# Side-chain changes in a minibinder against 3-hydroxyanthranilate 3,4-dioxygenase

The target is 3-hydroxyanthranilate 3,4-dioxygenase.

Target sequence: MMPPIHFPQWLEDNGHLLKPPVGNQQIWEDTDFIVTIVGGPNQRTDFHDDPYEEFFWQFKGNAWLATMENGKPGRIELREQTMFLLPPHVRHSPQRPEEGSLCLVIERRRPEGALDGFEWFCPSCSALVHRIEVQLKSIVRDLPPLFERFYASPELRTCKKCGTVHRGRKA

Starting binder sequence: MTYEEFRKSEKYKEFRDILREELLQEFPEEADSDELEEEIEILLRYYFGYNKDNGGNWYPFFSI

A model of the two together, with the target as the first chain:
């Protein structure tokens, strides 16, 4: 059984992990509740399709979630001290522009067969450009090679609807 | 800057140590393994490639 933590002390001890190259830190390993502290700033263009709910508590600084629903871009504000419960499968891309911002994010363990999706949408016409699916066990191990395959391929990044070439990880 | 120039930098050492710490929190049984060190090097190559086009800004590679 892991001992209780004093959260201000935990932040002091783990602050070096809340910046590049990692930018986030899971508090407990191998648990049904996946509790993660997420720093800023970030840069990402992928939209996450989580098979389960995600809880957000933006306790320091401001952020927002870019969303995509039925081909329509959207935005959900995560202003400081906002708590938000995101439904399953809502495509979201957390945007964290503020250095030193902090968010507590809770996800659940994915049972075998419950796959996460990561998607990119055309900046010109909002059509789906590419989707990957993964049995997600380790963000650090599972995602980089899959994302790099997309980033390295102008063919995969080309919108089939309008021909715009997605810029990869650049906005 | 080339990857080999980056590999000699203080920033490389910093990022390598941070990545090792992160991976060992998740996989403590892999301490001192050659396989872990090889994986860290692969991640640093991806990370360098990501950031060489960002005007010198270093953003996290892993986000949720």
């Amino acid at each position: 059984m892991m001992p209780p933590i004093h959260f201000p002390q935990w932040l002091e001890d783990n602050g070096h992990l809340l910046k590049p190259p990692v930018g986030n830190q899971q508090i407990w390993e191998d648990t049904d509740f996946i509790v993660t502290i997420v720093g800023g700033p970030n840069q990402r263009t992928d939209f996450h399709d989580d098979p389960y709910e995600e809880f957000f508590w933006q306790f320091k600084g401001n952020a927002w979630l870019a969303t995509m629903e039925n081909g329509k871009p959207g935005r959900i504000e995560l202003r400081e001290q906002t708590m938000f419960l995101l439904p399953p499968h809502v495509r979201h891309s957390p945007q964290r522009p503020e250095e030193g911002s902090l968010c507590l994010v809770i996800e659940r363990r994915r049972p075998e067969g419950a796959l996460d999706g990561f998607e990119w949408f055309c900046p010109s016409c909002s059509a789906l450009v590419h989707r990957i699916e993964v049995q997600l066990k380790s963000i650090v191990r599972d995602l980089p090679p899959l994302f790099e395959r997309f980033y390295a391929s102008p063919e995969l990044r080309t919108c089939k609807k309008c021909g715009t070439v997605h810029r990869g990880r650049k906005a | 800057m080339t990857y080999e120039e980056f590999r000699k930098s203080e920033k490389y050492k910093e990022f390598r140590d941070i990545l090792r710490e992160e991976l060992l929190q998740e996989f403590p049984e892999e301490a001192d393994s050659d396989e872990l060190e090889e994986e860290i090097e692969i991640l640093l190559r991806y990370y360098f490639g990501y950031n060489k086009d960002n005007g010198g800004n270093w953003y996290p590679f892993f986000s949720i």

All structures and binding effects described here come from computation, and none is an experimental measurement.

## 1. E30R

E30R, in a binder loop, is expected to reduce affinity greatly relative to the starting design. Glu30 forms a salt bridge with the target's Arg141, whereas the arginine variant cannot be placed reliably on the target. Reversing the charge probably turns an attraction into a repulsion. The starting design remains the running best.

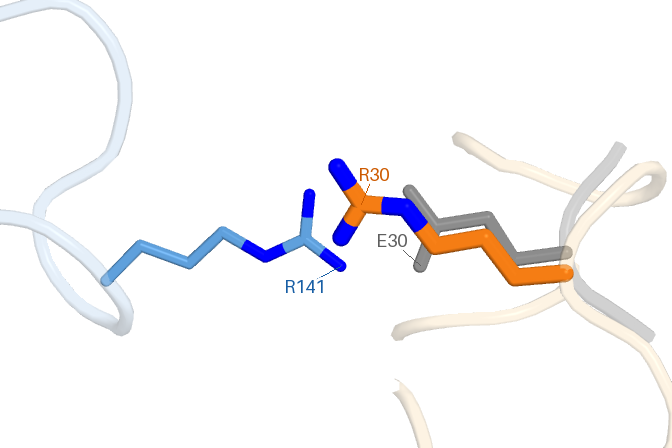
E30R beside target Arg141, with the variant laid onto the earlier pose; the old side chain is gray, the new one orange and target residues blue. In every panel, a dashed line is a polar contact in that particular model; the discussion ignores those that don't recur across predictions.

## 2. E39W

E39W, in the binder's third helix, also underperforms heavily in silico. Glu39 lies against the same target residue, Arg141, and pairs with its charge. With tryptophan, no dependable binding mode emerges, plausibly because the large, neutral ring forfeits the salt bridge and crowds the site. Glu39 stays.

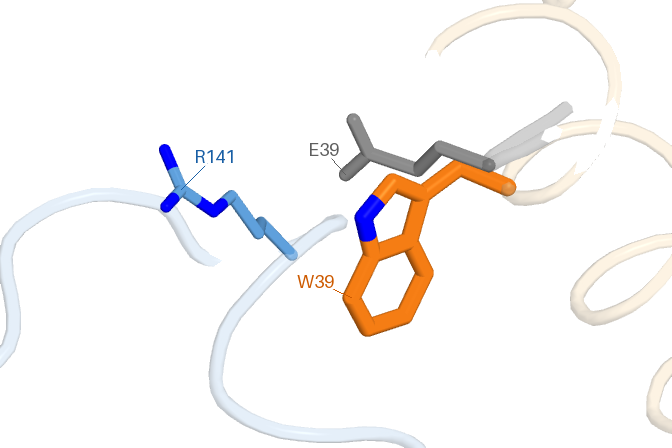
E39W and the target's Arg141.

## 3. D53Q

The loop change D53Q leaves predicted affinity about where it was. Asp53 rests against the target's Lys170, while glutamine only grazes Tyr151, Arg169 and Lys170. An acidic side chain seems to matter little here, despite the basic neighbors. The change is not carried forward.

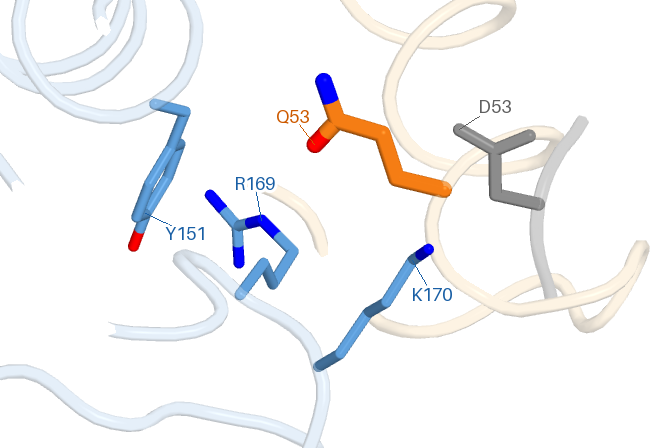
D53Q with target residues Tyr151, Arg169 and Lys170.

## 4. E39D

With E39D in the third helix, the design scores level with the running best in the model. Aspartate is shorter than glutamate but retains both the packing and the salt bridge with the target's Arg141. Taken with the tryptophan result, this suggests that the position needs negative charge more than a particular length. The starting design is retained.

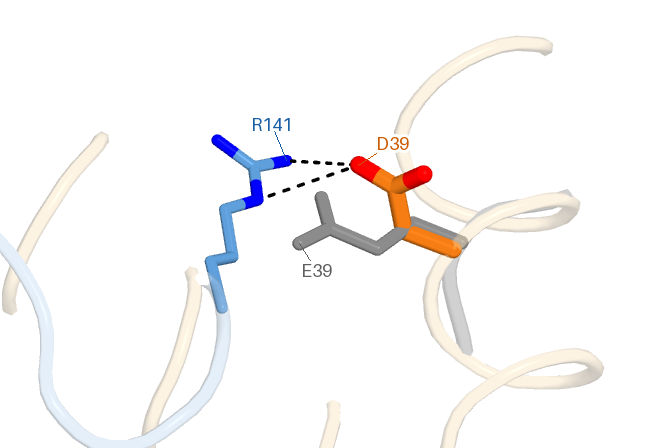
E39D next to the target's Arg141.

## 5. F62Y

F62Y, in the binder's C-terminal loop, outperforms the starting design in silico. Phe62 lies on the target's Val140 and Pro144, and its backbone hydrogen-bonds to Asn24. Tyr62 preserves that bond, adds one to Arg44, and packs instead among Arg44, Phe118, Ile139, Leu143 and Phe147. A ring with a polar tip appears well suited to this largely hydrophobic pocket with an arginine in its wall.

The binder's Ile64 also gains a backbone hydrogen bond to target Arg96. This variant becomes the running best.

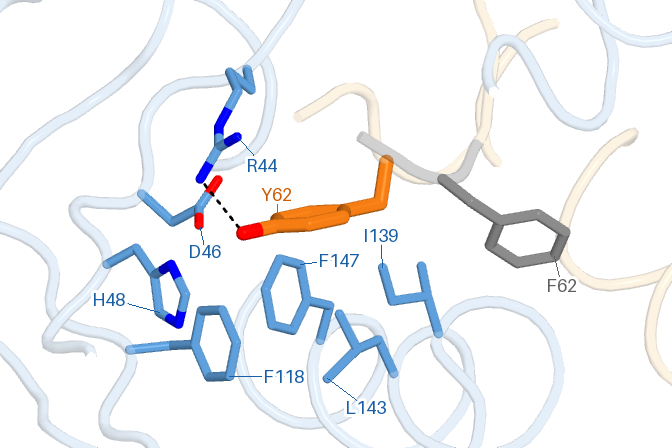
F62Y among target residues including Arg44, Phe118, Ile139, Leu143 and Phe147.

## 6. E22Y and L43F

Together, E22Y in the second helix and L43F in the third make the design much less likely to bind, by the model. In the running best, Glu22 contacts the target's Val22 and Val140, and Leu43 contacts its Pro144. The variant's position on the target is too uncertain to assign new contacts. Either aromatic ring may be too bulky, but their effects cannot be separated, and both changes are dropped.

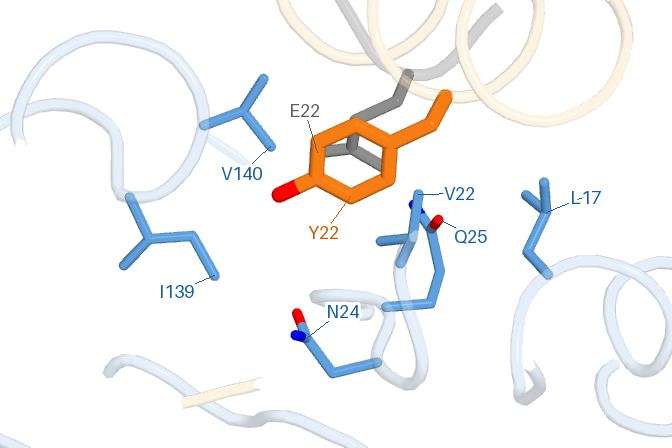
E22Y with nearby target residues, including Val22 and Val140.

## 7. I64P

At the binder's C-terminus, I64P is expected to enhance affinity. Ile64 touches the target's Asn24, Thr36, Val38, Val105 and Ile139. Proline holds on to Asn24, Val38 and the backbone hydrogen bond with Arg96, so its contacts are sparser and do not explain the gain. Its ring may restrain the chain end in a shape suited to binding. Pro64 joins Tyr62 in the running best.

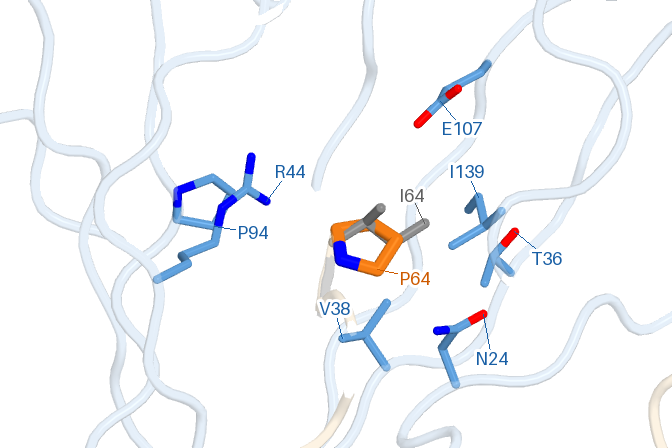
I64P with target residues including Asn24, Thr36, Val38 and Ile139.

## 8. F61G

The calculation strongly disfavors F61G, in the C-terminal loop. Phe61 packs against the target's Pro21 and Pro144, while its backbone hydrogen-bonds to Pro21 and Arg169. The glycine variant yields no trustworthy complex. Removing the ring presumably leaves a gap against the prolines and loosens the backbone that makes those bonds. Phe61 is kept.

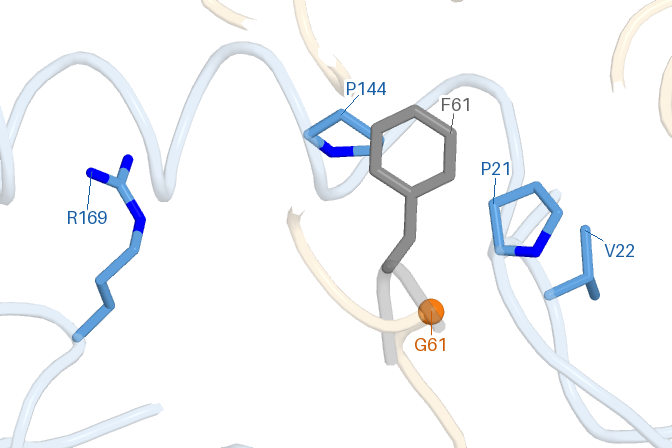
F61G with the target's Pro21, Val22, Pro144 and Arg169.

## 9. L19K and N54T

Combining L19K in the second helix with N54T in the C-terminal loop puts the modelled score far below that of the running best. Leu19 covers the target's Pro21, and Asn54 hydrogen-bonds to its Gln43 and Lys170. The model finds no convincing arrangement for the variant. Lysine may bring charge into a nonpolar contact, and threonine may miss asparagine's partners, but neither effect is isolated. Neither change is adopted.

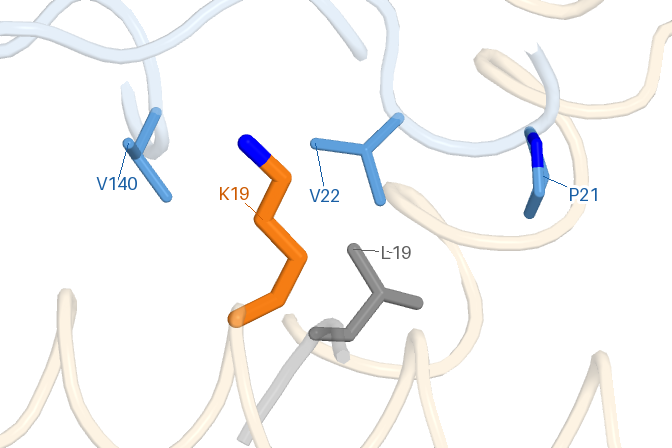
L19K near the target's Pro21, Val22 and Val140.

## 10. Y46I and S63T

Y46I in the third helix and S63T in the C-terminal loop are jointly favored by the calculation. Ile46 meets the same target residues as Tyr46, namely Pro144, Pro145 and Glu148, so an aromatic ring seems unnecessary there. Thr63 retains serine's contact with Asn42 and its backbone hydrogen bond to Arg44, and adds packing on Gly23 and Val38 and a hydrogen bond to Asn42.

Threonine's extra methyl group may fill space while its hydroxyl remains available for bonding, though the gain belongs to the pair. Both changes enter the running best.

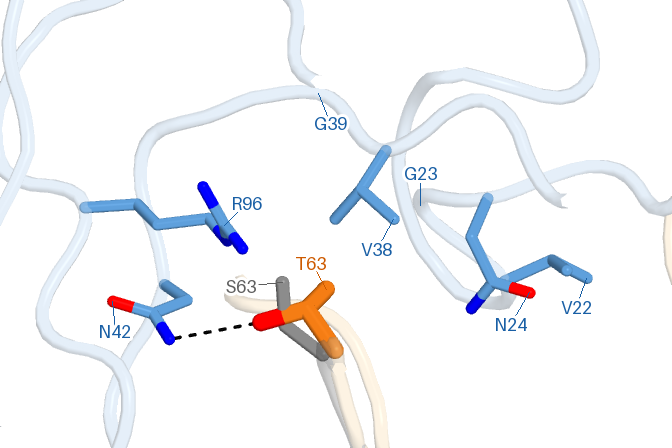
S63T with target residues including Gly23, Val38 and Asn42.

## 11. L19K and E21N

L19K and E21N, both in the second helix, underperform the running best by a wide margin in silico. Lys19 gives up leucine's contact with the target's Pro21 and merely brushes Val140. Glu21 lies against the target's His16 and Leu17 and hydrogen-bonds to the histidine, whereas Asn21 makes no lasting contact.

The binder's Phe15 and Ile18 also lose contact with target Pro20 and Pro21, respectively, suggesting that the helix's hold on this loop weakens. The blame cannot be divided, and the pair is discarded.

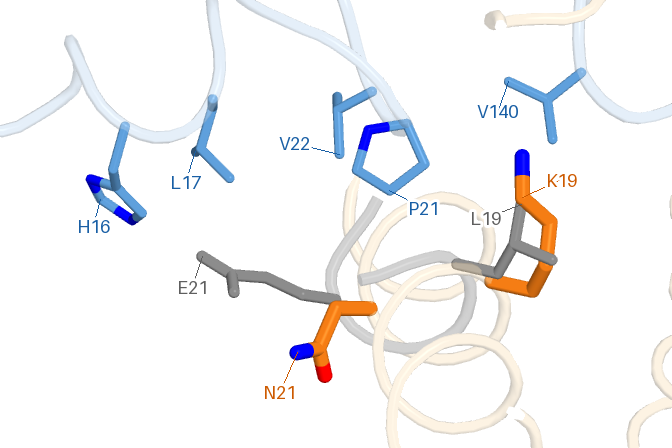
E21N and L19K with target His16, Leu17, Pro21, Val22 and Val140.

## 12. E22Q and F61R

A large drop in affinity is expected from E22Q, in the second helix, combined with F61R, in the C-terminal loop. Gln22 leaves the target's Val140, stays on Val22, reaches Leu17, and hydrogen-bonds to Gln25 and the Asn24 backbone. Arg61 abandons Pro21, Pro144 and phenylalanine's backbone bonds. It instead forms a salt bridge with Glu148 and lies on Tyr151, close to the like-charged Arg169.

The new polar contacts apparently fail to make up for the lost ones, although this trial isolates neither change. The running best stands.

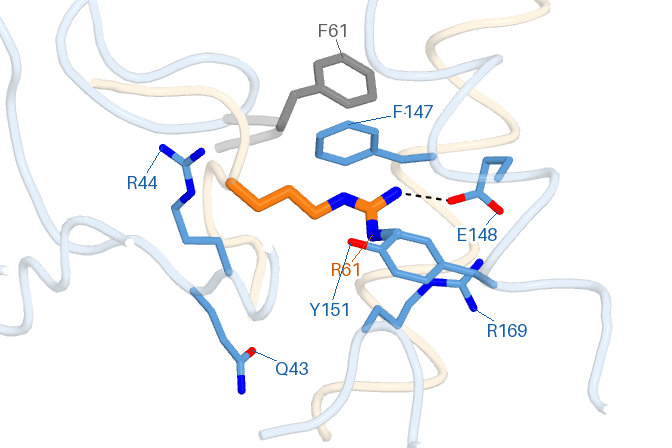
F61R with target residues including Glu148, Tyr151 and Arg169, the old binder laid onto the new pose.

## 13. F61Q and Y62V

By the model, the adjacent loop changes F61Q and Y62V make binding far less likely. Gln61 leaves the target's Pro21 and Pro144 for Tyr151 and a hydrogen bond to the Gln43 backbone. Val62 touches Ile139, Leu143 and Pro144, but lacks tyrosine's contacts with Phe118 and Phe147 and its bonds to Asn24 and Arg44. Losing both rings probably unseats the loop, with the share of each unknown. Both original residues stay.

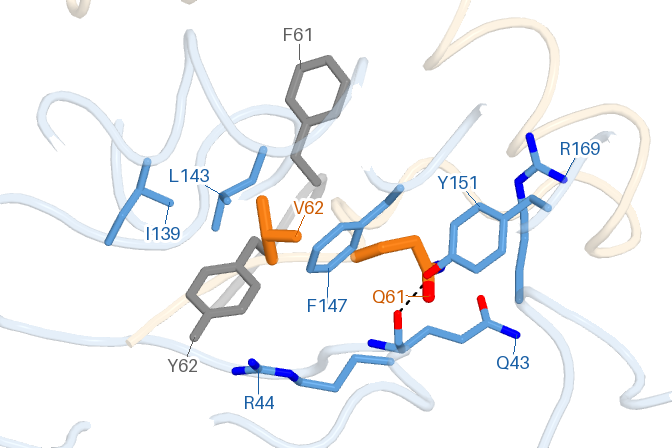
Y62V and F61Q with target residues including Gln43, Arg44, Ile139, Leu143 and Tyr151.

## 14. F15R

F15R, in the second helix, is heavily disfavored by the calculation. Phe15 rests on the target's Pro20 and Pro21, and the arginine variant settles into no credible binding position. Proline rings pack well against aromatic faces, and a flexible, charged chain is probably a poor substitute. The change is set aside.

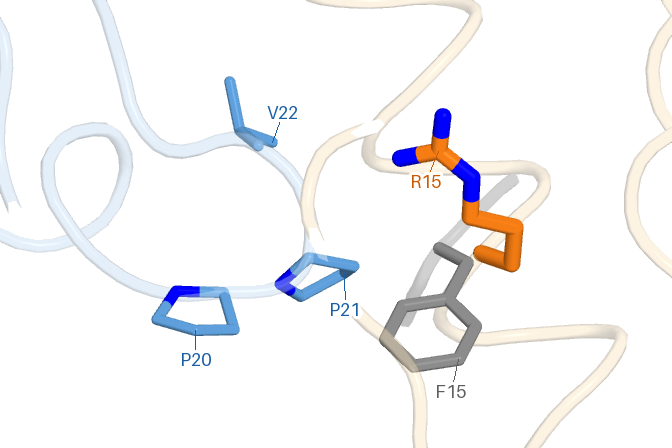
F15R beside the target's Pro20, Pro21 and Val22.

## 15. L19V

L19V, in the same helix, scores well below the running best in the model, by a large margin. Leu19 reaches the target's Pro21, but the shorter valine has no consistent target contact, and the binder's Glu21 also loses touch with target Leu17. Hydrophobicity alone seems insufficient. Like the lysine variants, this result suggests that leucine's reach and nonpolar shape both matter, and Leu19 remains.

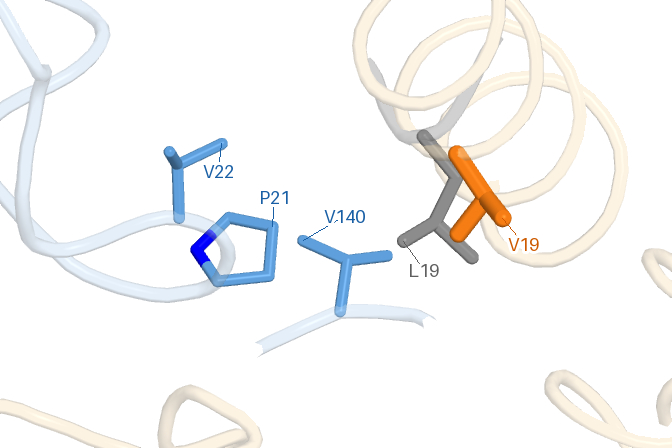
L19V with target residues Pro21, Val22 and Val140.

## 16. F61R

On its own, F61R in the C-terminal loop is expected to reduce affinity sharply. Arginine again loses the packing on the target's Pro21 and Pro144 and the backbone bonds to Pro21 and Arg169, this time turning toward Val22 and hydrogen-bonding to Asn24. The binder's Phe15 and Ile18 also slip off the target's prolines.

This change is therefore sufficient for a large predicted loss without E22Q. With the glycine and glutamine variants, it points to the phenyl ring as an anchor. The running best is unchanged.

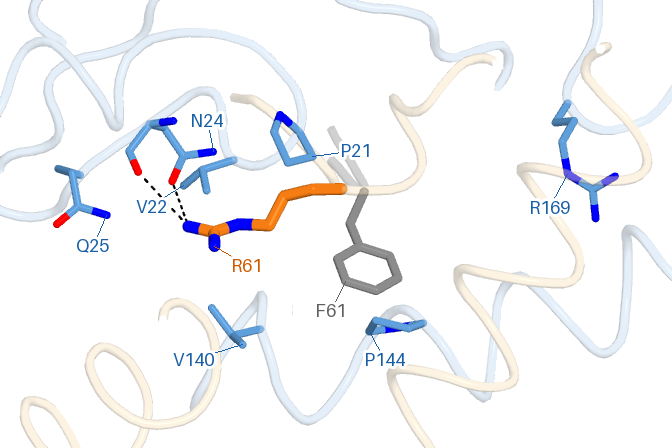
F61R with target residues including Pro21, Val22, Asn24, Pro144 and Arg169.

## 17. Y50P and Y62F

Y50P in the third helix, together with Y62F in the C-terminal loop, underperforms in silico. Tyr50 hydrogen-bonds to the backbone of the target's Pro144 and packs against Glu148, Tyr151 and Arg169; proline keeps only Arg169 and may also distort the helix. Phe62 retains tyrosine's packing and backbone bond to Asn24, but loses the hydrogen bond to Arg44. The ring can thus occupy the pocket without a hydroxyl. Either change could account for the decline, and neither is kept.

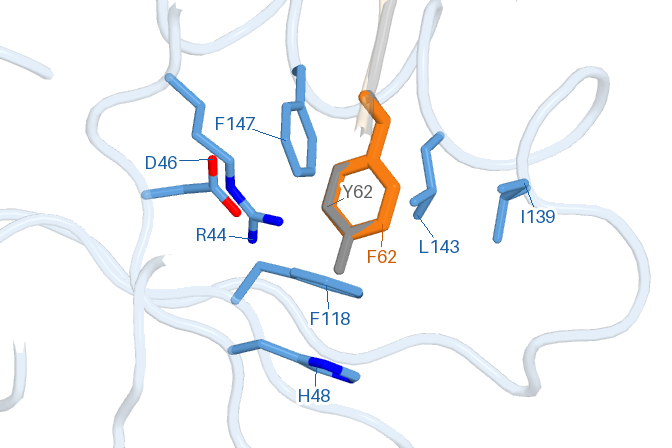
Y62F among target residues including Arg44, Phe118, Ile139, Leu143 and Phe147.

## The resulting design and what the target favors

The best design overall comes from trial 10 and carries Y46I, F62Y, S63T and I64P. It far outperforms the starting design in silico, and its interface is predicted with confidence.

Final binder sequence: MTYEEFRKSEKYKEFRDILREELLQEFPEEADSDELEEEIEILLRIYFGYNKDNGGNWYPFYTP

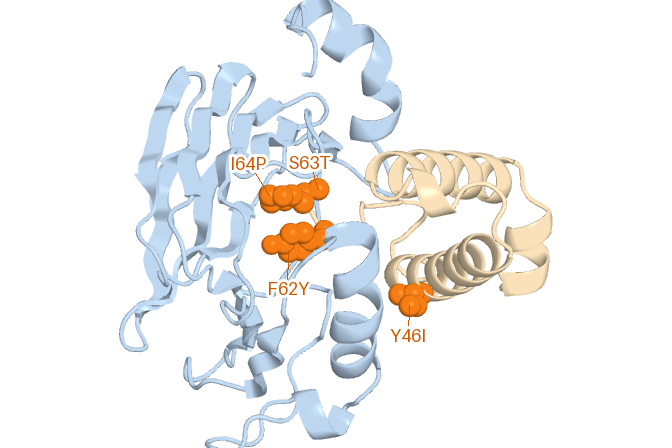
The whole final complex, with the target pale blue, the binder pale orange and the side chains that differ from the start as orange spheres.

The predictions favor close nonpolar packing on the target's prolines: binder Phe15 on Pro20 and Pro21, Leu19 on Pro21, and Phe61 against both Pro21 and Pro144. At the target's Arg141, they favor acidic partners, with glutamate at binder position 30 and either glutamate or aspartate at 39.

In the binder's tail, the calculation prefers tyrosine at 62, filling the pocket formed by target Phe118, Ile139, Leu143 and Phe147 while bonding to Arg44, and a compact proline at 64. Thr63 and Ile46 are supported as a pair. Binder Glu21, Glu22, Leu43, Tyr50 and Asn54 also contact the target, but they are changed only in combinations, so their individual importance is unresolved. Position 53 tolerates a neutral amide.

The predictions argue against placing positive charge or a bulky neutral ring opposite the target's Arg141, and against shortening or charging the side chains that cover its Pro21. New hydrogen bonds or salt bridges elsewhere do not compensate, in these models, for losing that packing.